The site on this 7,8-dihydroneopterin aldolase from Synechococcales poses a problem of mixed chemistry: tryptophan, leucine and proline lie among charged and polar side chains. A binder has to cover greasy surface without stranding the polar groups beside it.

The target sequence is: MSAEARAADVYSDQILVRGLRLWAHVGVLEQERQLGQWFELDLTLAADLSRAAREDDLAASLDYSLLITALQQLARATVCLTLEQFSERILERAEQLYGAVPIQLELRKCSPPVPGFGGQVAVRRQRRWPAAAESASGAAGFPHG

The starting design, an 80-residue helical minibinder, is: DIAADRAIAAELEEVLERLEDRLSRLFDALLEVLSDEDADSPDDRAYIEALREEYKELKEIYKIVMALYEEVERRIERAR

Here is the predicted structure of the unmutated complex.
Amino acid sequence: MSAEARAADVYSDQILVRGLRLWAHVGVLEQERQLGQWFELDLTLAADLSRAAREDDLAASLDYSLLITALQQLARATVCLTLEQFSERILERAEQLYGAVPIQLELRKCSPPVPGFGGQVAVRRQRRWPAAAESASGAAGFPHG
Amino acid sequence: DIAADRAIAAELEEVLERLEDRLSRLFDALLEVLSDEDADSPDDRAYIEALREEYKELKEIYKIVMALYEEVERRIERAR
């Protein structure tokens, strides 16, 4: 009873923002901070969406267009050394918009200026993400390191 | 008025995104040719200089558009 009820009742619905491109001035190289580069963000917000779904009511849901716009503006104004700091600013901005909502994100530097390295560098962050939701989110798509 | 300013900000944001895409492609092209140790011919050096010049020109345009965007955003914020 308790375990099944906990799994069913604890899981919030989720809003996923995938592949959000952010232009920002983040990196240890001065050229990265002066010139800027593309980053990519996947972000998940946990929320109860049942009322918005039943009543077709925008006020009962999270406005993801507001989040996308705010993060694009934040990124363009961001100058810092590390992906970790940039991800912290993203988390803080989401909190300013939505309060204490559970958040998970992956922030990727698309073209790190490391000679001979053709891959990406990323950080994965979470805040207020419950263990049951964390298990479901991990199974649902985020790679584990 | 605030509706007009929001429309202007949206147009400037679209311009910024296009400039950012162009700047990103030029940066990637420059990084590629500079990391090629065999790219040392006169043609290679001319190509690098052309990329540097175009990047510099686009960055100046970007600064102007960004300044306009920031001014419009400040007007919107003050009207709230």

Every structure and outcome here comes from computation, and none has been measured.

## Position 20

What follows from changing Glu20 to Ile in the binder's first helix?

The result is a predicted loss. Glu20 lies against the target's Trp23 and Trp38 and forms a salt bridge with its Arg76. Isoleucine cannot pair with that charge, which may be why the variant has no reliable placement.

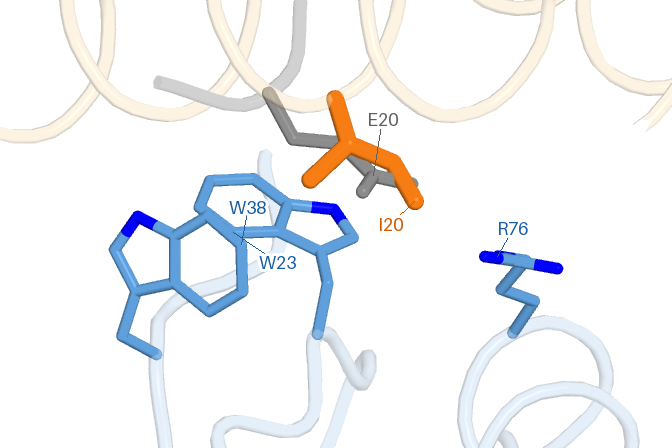
Glu20 to Ile, with the old side chain gray, the new one orange, and target Trp23, Trp38 and Arg76 blue. These views use one predicted model apiece and draw its polar contacts as dashes; the discussion ignores those that don't recur across predictions.

## Position 59

How does Lys59 to Ser, in the second helix, compare with the start?

It gives a predicted loss. Lysine's long chain rests on target Leu35, which serine may be too short to reach, though the variant's pose is too uncertain to tell.

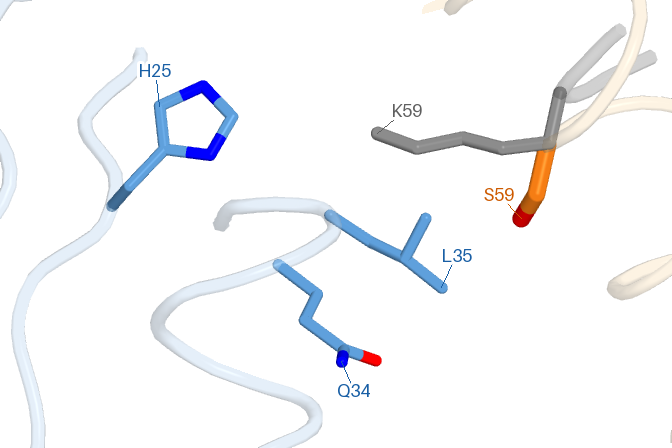
Lys59 to Ser near target His25, Gln34 and Leu35.

## Positions 20, 28 and 55

What if Glu20 to Val, Asp28 to Val and Tyr55 to Lys come together?

A loss is predicted, with no dependable pose. The edits remove an acid paired with target Arg76, another grazing target Ser111, and a ring on target Leu35. Their effects cannot be separated.

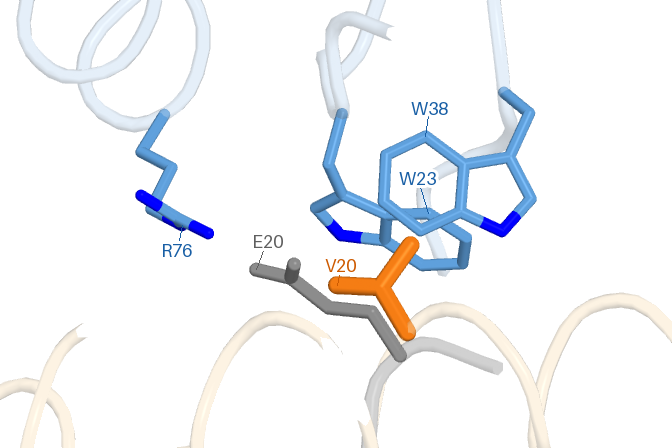
Glu20 to Val, overlaid on the earlier pose, with target Trp23, Trp38 and Arg76.

## Position 27

What does Phe27 to Trp do in the first helix?

It brings a predicted gain and becomes the running best. Phenylalanine touches target Leu35, whereas tryptophan also reaches the target's Gln31, Glu32 and Pro113 and hydrogen-bonds to its Ser111 backbone. The larger ring and its NH donor plausibly suit this partly polar patch.

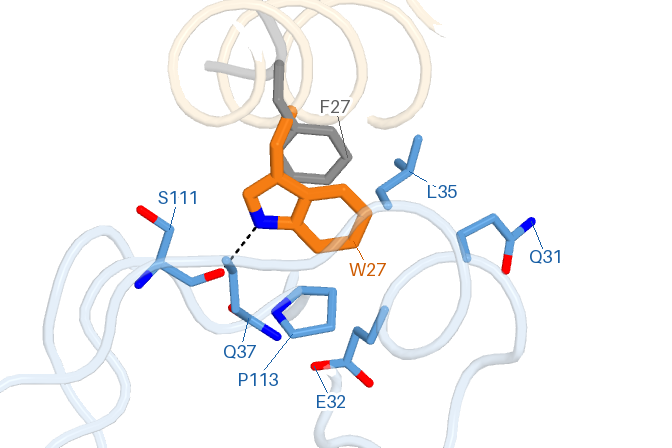
Phe27 to Trp among target Gln31, Glu32, Leu35, Ser111 and Pro113.

## Position 66

How does Met66 to Tyr fare in the second helix?

This edit is a predicted gain and is carried forward. Both side chains lie against target Arg76, so the contacts alone do not explain it. A flat ring may make a better surface for arginine's planar, charged end.

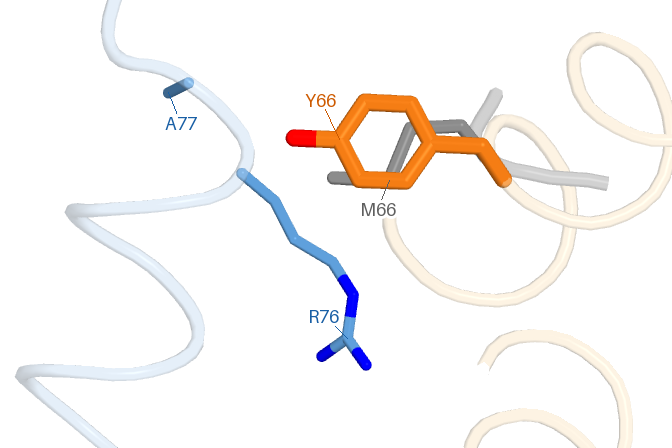
Met66 to Tyr beside target Arg76 and Ala77.

## Position 59 again

What happens when the binder's Lys59 changes to Val?

The variant shows a predicted loss. In the running best, Lys59 hydrogen-bonds to target His25, while valine offers only nonpolar contact with target Leu35. That seems a poor trade in this setting.

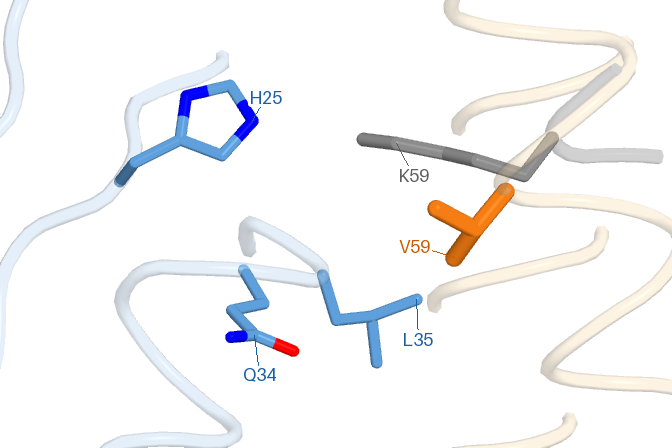
Lys59 to Val near target His25, Gln34 and Leu35.

## Positions 59, 62 and 66

What comes of combining Lys59 to Tyr, Tyr62 to Phe and Tyr66 to Asp?

A large predicted loss follows, and the binder cannot be placed with confidence. Gone are the lysine bonded to target His25, the ring against target Arg76, and the hydroxyl of a tyrosine skimming target Trp23. Any of these could contribute.

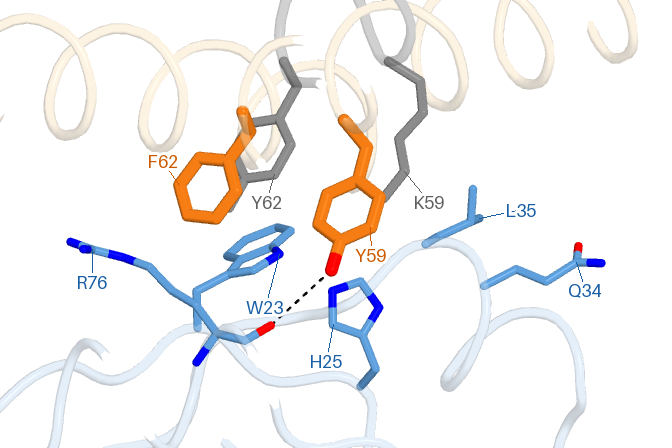
Lys59 to Tyr and Tyr62 to Phe, with target Trp23, His25, Leu35 and Arg76.

## Positions 13, 27 and 59

Where do Glu13 to Asp, Trp27 to Gln and Lys59 to Ser leave the design?

It is predicted to be about level, so the running best stands. Asp13 keeps the salt bridge to target Arg76, and Gln27 trades broad packing for a hydrogen bond to the target's Gly36 backbone. Ser59 has no steady partner, and binder Asp28 loses its bond to target Ser111. The contacts do not explain why this costs so little.

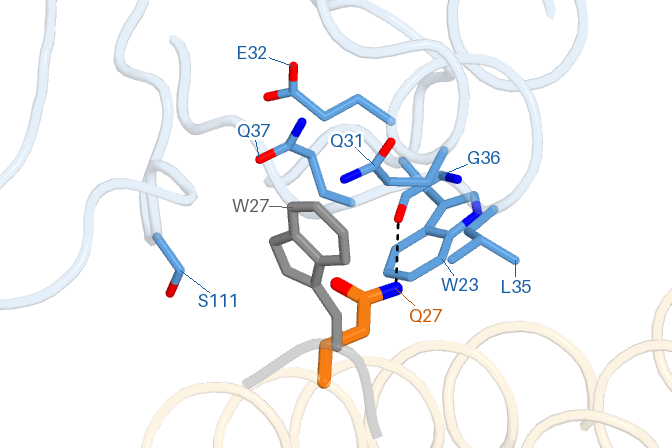
Trp27 to Gln among target Gln31, Glu32, Leu35, Gly36 and Ser111.

## Positions 21, 45 and 55

What is the effect of Asp21 to Asn, Arg45 to Lys and Tyr55 to Gln?

Together they yield a large predicted gain, and all enter the running best. Asn21 replaces a salt bridge to target Arg21 with a hydrogen bond and still bonds to target Trp38. Gln55 stays on target Leu35 but drops tyrosine's bond to the backbone of target Gln34, a residue that binder Lys59 now leans against. Position 45 has no steady contact either way. Neutral amides may fit these surroundings better, but no single edit can take the credit.

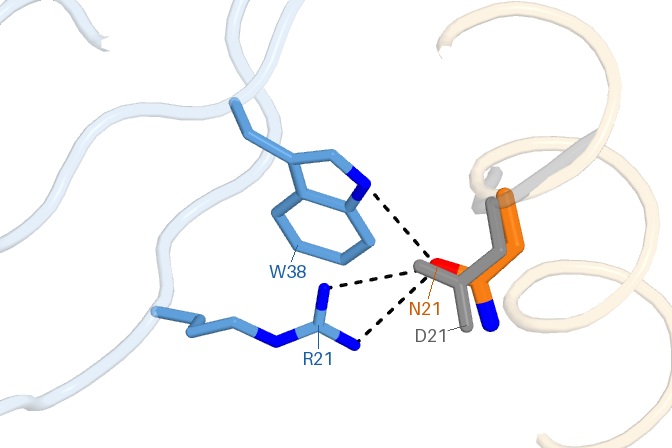
Asp21 to Asn with target Arg21 and Trp38.

## Position 62

How does the second helix take Tyr62 to Arg?

The predicted loss is large, leaving no trustworthy pose. Tyr62 only brushes target Trp23 and Arg76, but arginine here would put a positive charge near the latter and may be repelled.

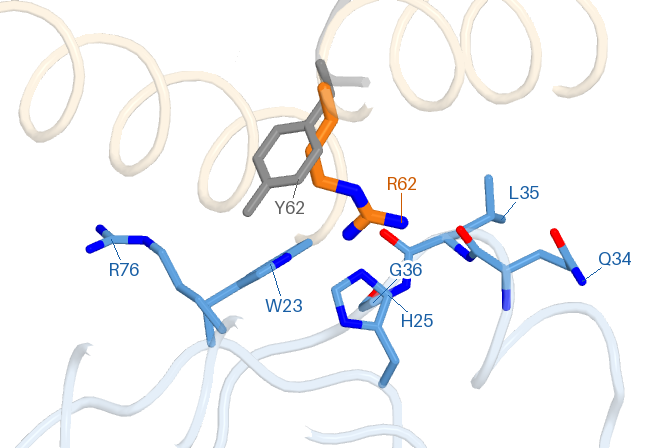
Tyr62 to Arg, overlaid on the earlier pose, near target Trp23, Leu35 and Arg76.

## Positions 13, 35 and 69

What do Glu13 to Asp, Ser35 to Ala and Tyr69 to Trp add up to?

The prediction hardly moves, and none is kept. Asp13 still pairs with target Arg76, and Ala35 stays on target Pro115. Trp69 rests on target Gln73 and Arg76, where tyrosine only grazes the former, and binder Leu16 also meets that arginine. The extra packing brings no evident benefit.

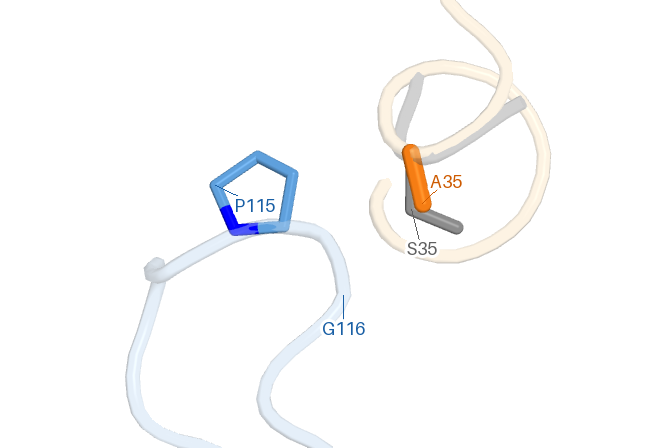
Ser35 to Ala beside target Pro115 and Gly116.

## Position 23

What about Leu23 to Arg in the first helix?

This is a large predicted loss. Leucine covers part of target Trp23, and the variant finds no convincing placement, perhaps because burying a charge there is costly.

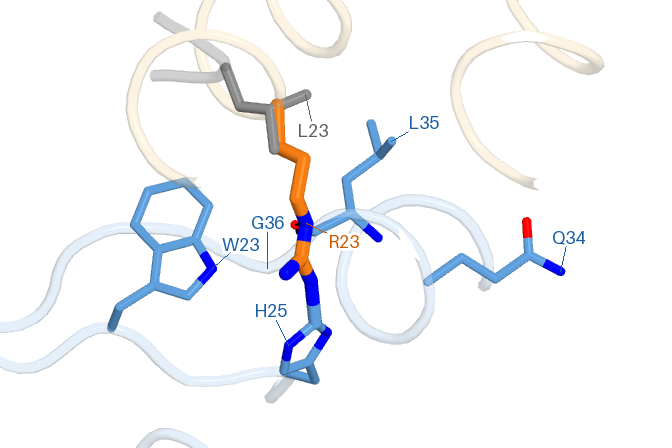
Leu23 to Arg near target Trp23, His25 and Leu35.

## Positions 24, 62 and 69

How do Ser24 to Asp, Tyr62 to Arg and Tyr69 to Trp fare together?

They produce a large predicted loss and an uncertain pose. All three original residues touch the target lightly, Ser24 at target Trp23 and Trp38. Arg62 is damaging alone and could account for the result, leaving Asp24's effect unknown.

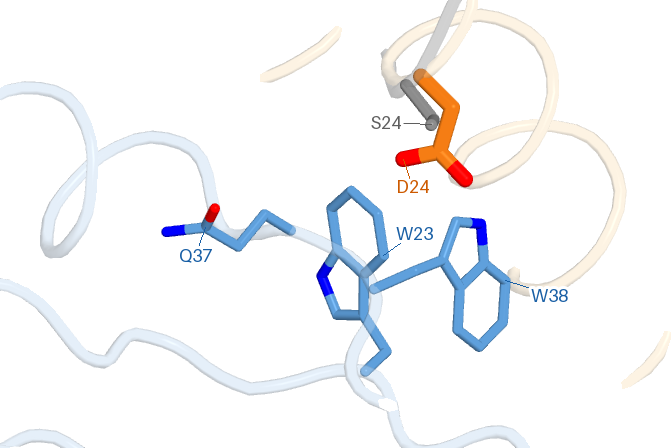
Ser24 to Asp, overlaid on the earlier pose, with target Trp23, Gln37 and Trp38.

## Positions 13, 17 and 20

What results from Glu13 to Met, Glu17 to Val and Glu20 to Asn?

A large loss is predicted, without a settled placement. Glu13 and Glu20 pair with target Arg76, and Glu17 with target Arg21. Three neutral replacements probably leave those arginines short of partners.

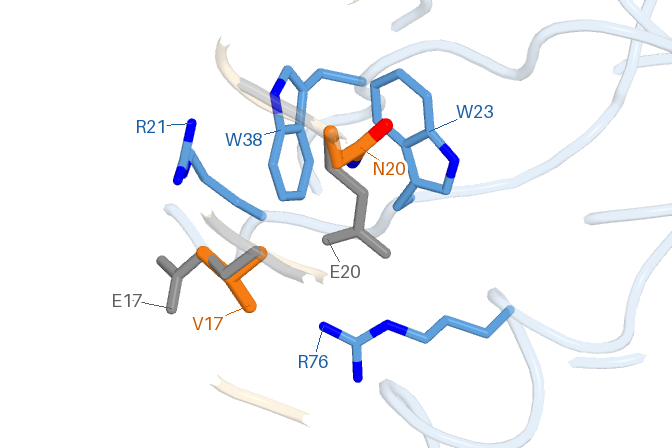
Glu20 to Asn and Glu17 to Val, overlaid on the earlier pose, with target Arg21, Trp23, Trp38 and Arg76.

## Position 35

What does the binder's Ser35 to Ala do alone?

It amounts to a predicted tie and is not retained. Either small side chain sits on target Pro115, suggesting the hydroxyl is dispensable. Binder Leu16 again picks up contact with target Arg76.

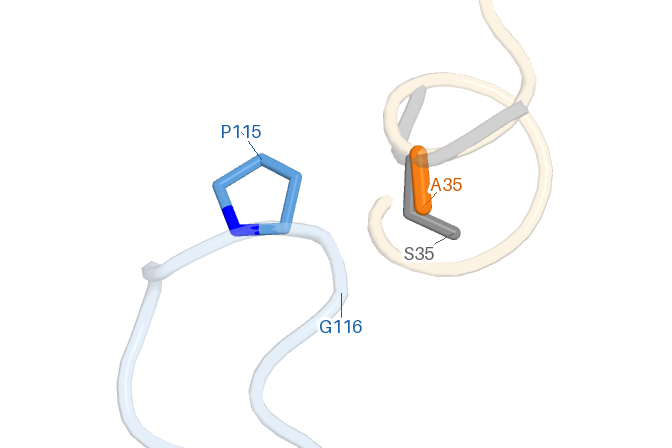
Ser35 to Ala with target Pro115 and Gly116.

## Position 73

How does Glu73 to Leu in the second helix compare?

Predicted binding is essentially unchanged, so the running best stays. Leucine lies against target Gln73, which glutamate merely skims, but covering this polar residue apparently earns little.

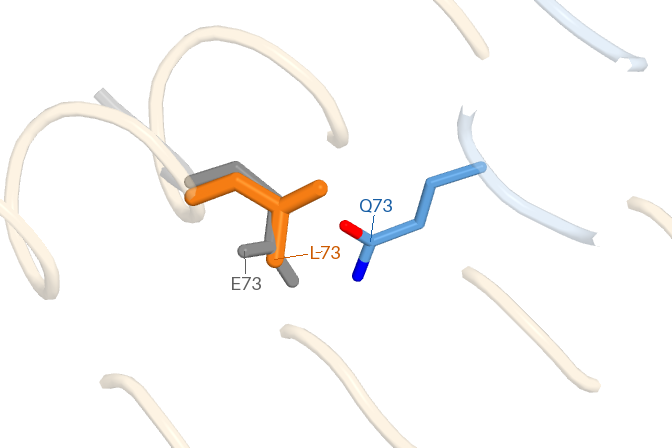
Glu73 to Leu beside target Gln73.

## Positions 13, 20 and 31

What happens with Glu13 to Gln, Glu20 to Val and Leu31 to Ala?

The variant takes a large predicted loss and has no credible pose. Both acids paired with target Arg76 disappear, as does leucine's bulk against target Ser111 and Pro113. Either change may matter.

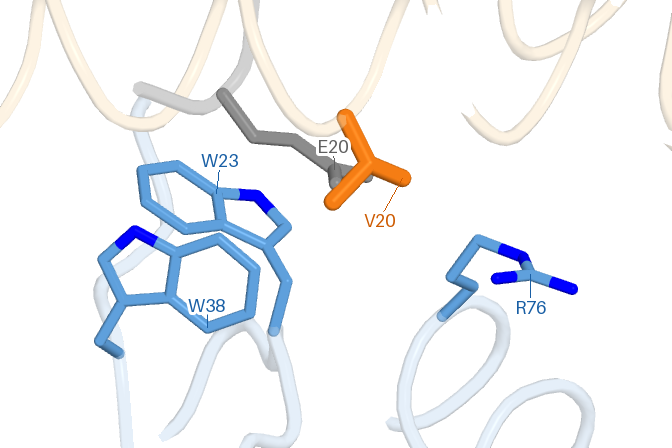
Glu20 to Val with target Trp23, Trp38 and Arg76.

## Positions 13, 17 and 35

Where do Glu13 to Gln, Glu17 to Arg and Ser35 to Thr lead?

They lead to a large predicted loss. Gln13 scarcely reaches target Arg76, while Arg17 puts a like charge near it and gives up the salt bridge to target Arg21. Binder Asn21 also loses its bond to target Arg21. Thr35 touches target Gly116 as well as Pro115, so disrupted charge pairing seems the likelier cause.

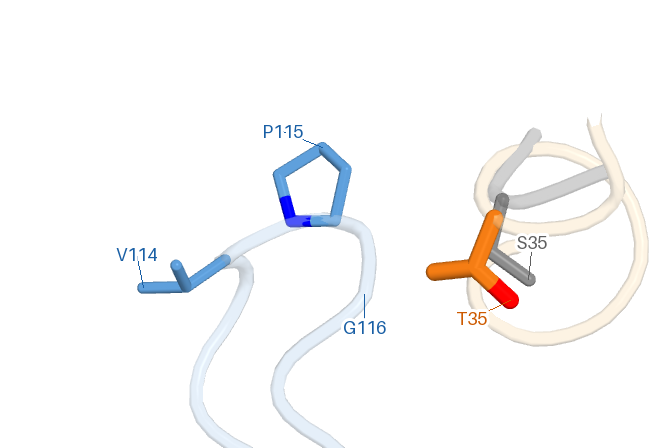
Ser35 to Thr near target Val114, Pro115 and Gly116.

## What the target favors

The overall best, a large predicted gain over the start, carries Phe27 to Trp, Met66 to Tyr, Asp21 to Asn, Arg45 to Lys and Tyr55 to Gln.

Its sequence is: DIAADRAIAAELEEVLERLENRLSRLWDALLEVLSDEDADSPDDKAYIEALREEQKELKEIYKIVYALYEEVERRIERAR

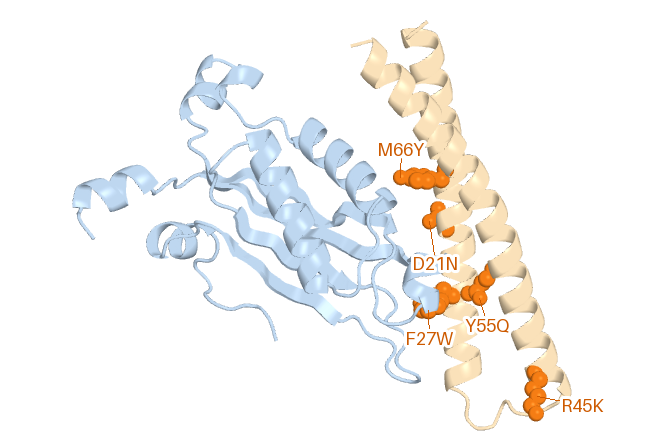
The final complex, with the target pale blue, the binder pale orange, and side chains that differ from the start as orange spheres.

The predictions favor acids at binder positions 13, 17 and 20, facing target Arg76 and Arg21, alongside a hydrogen-bonding Asn21. Binder Leu23 covers target Trp23, and binder Leu31 and a small residue at 35 meet the target's proline-rich loop. Tryptophan at 27 and tyrosine at 66 each help alone, although glutamine at 27 is tolerated in one combination. Binder Gln55 and Lys59 rest on target Leu35, with the lysine adding hydrogen bonds.

The predictions argue against replacing binder Glu20 with a neutral residue, shortening Lys59 on its own, and placing arginine at 23, 62 or probably 17, close to the target's Trp23 or Arg76.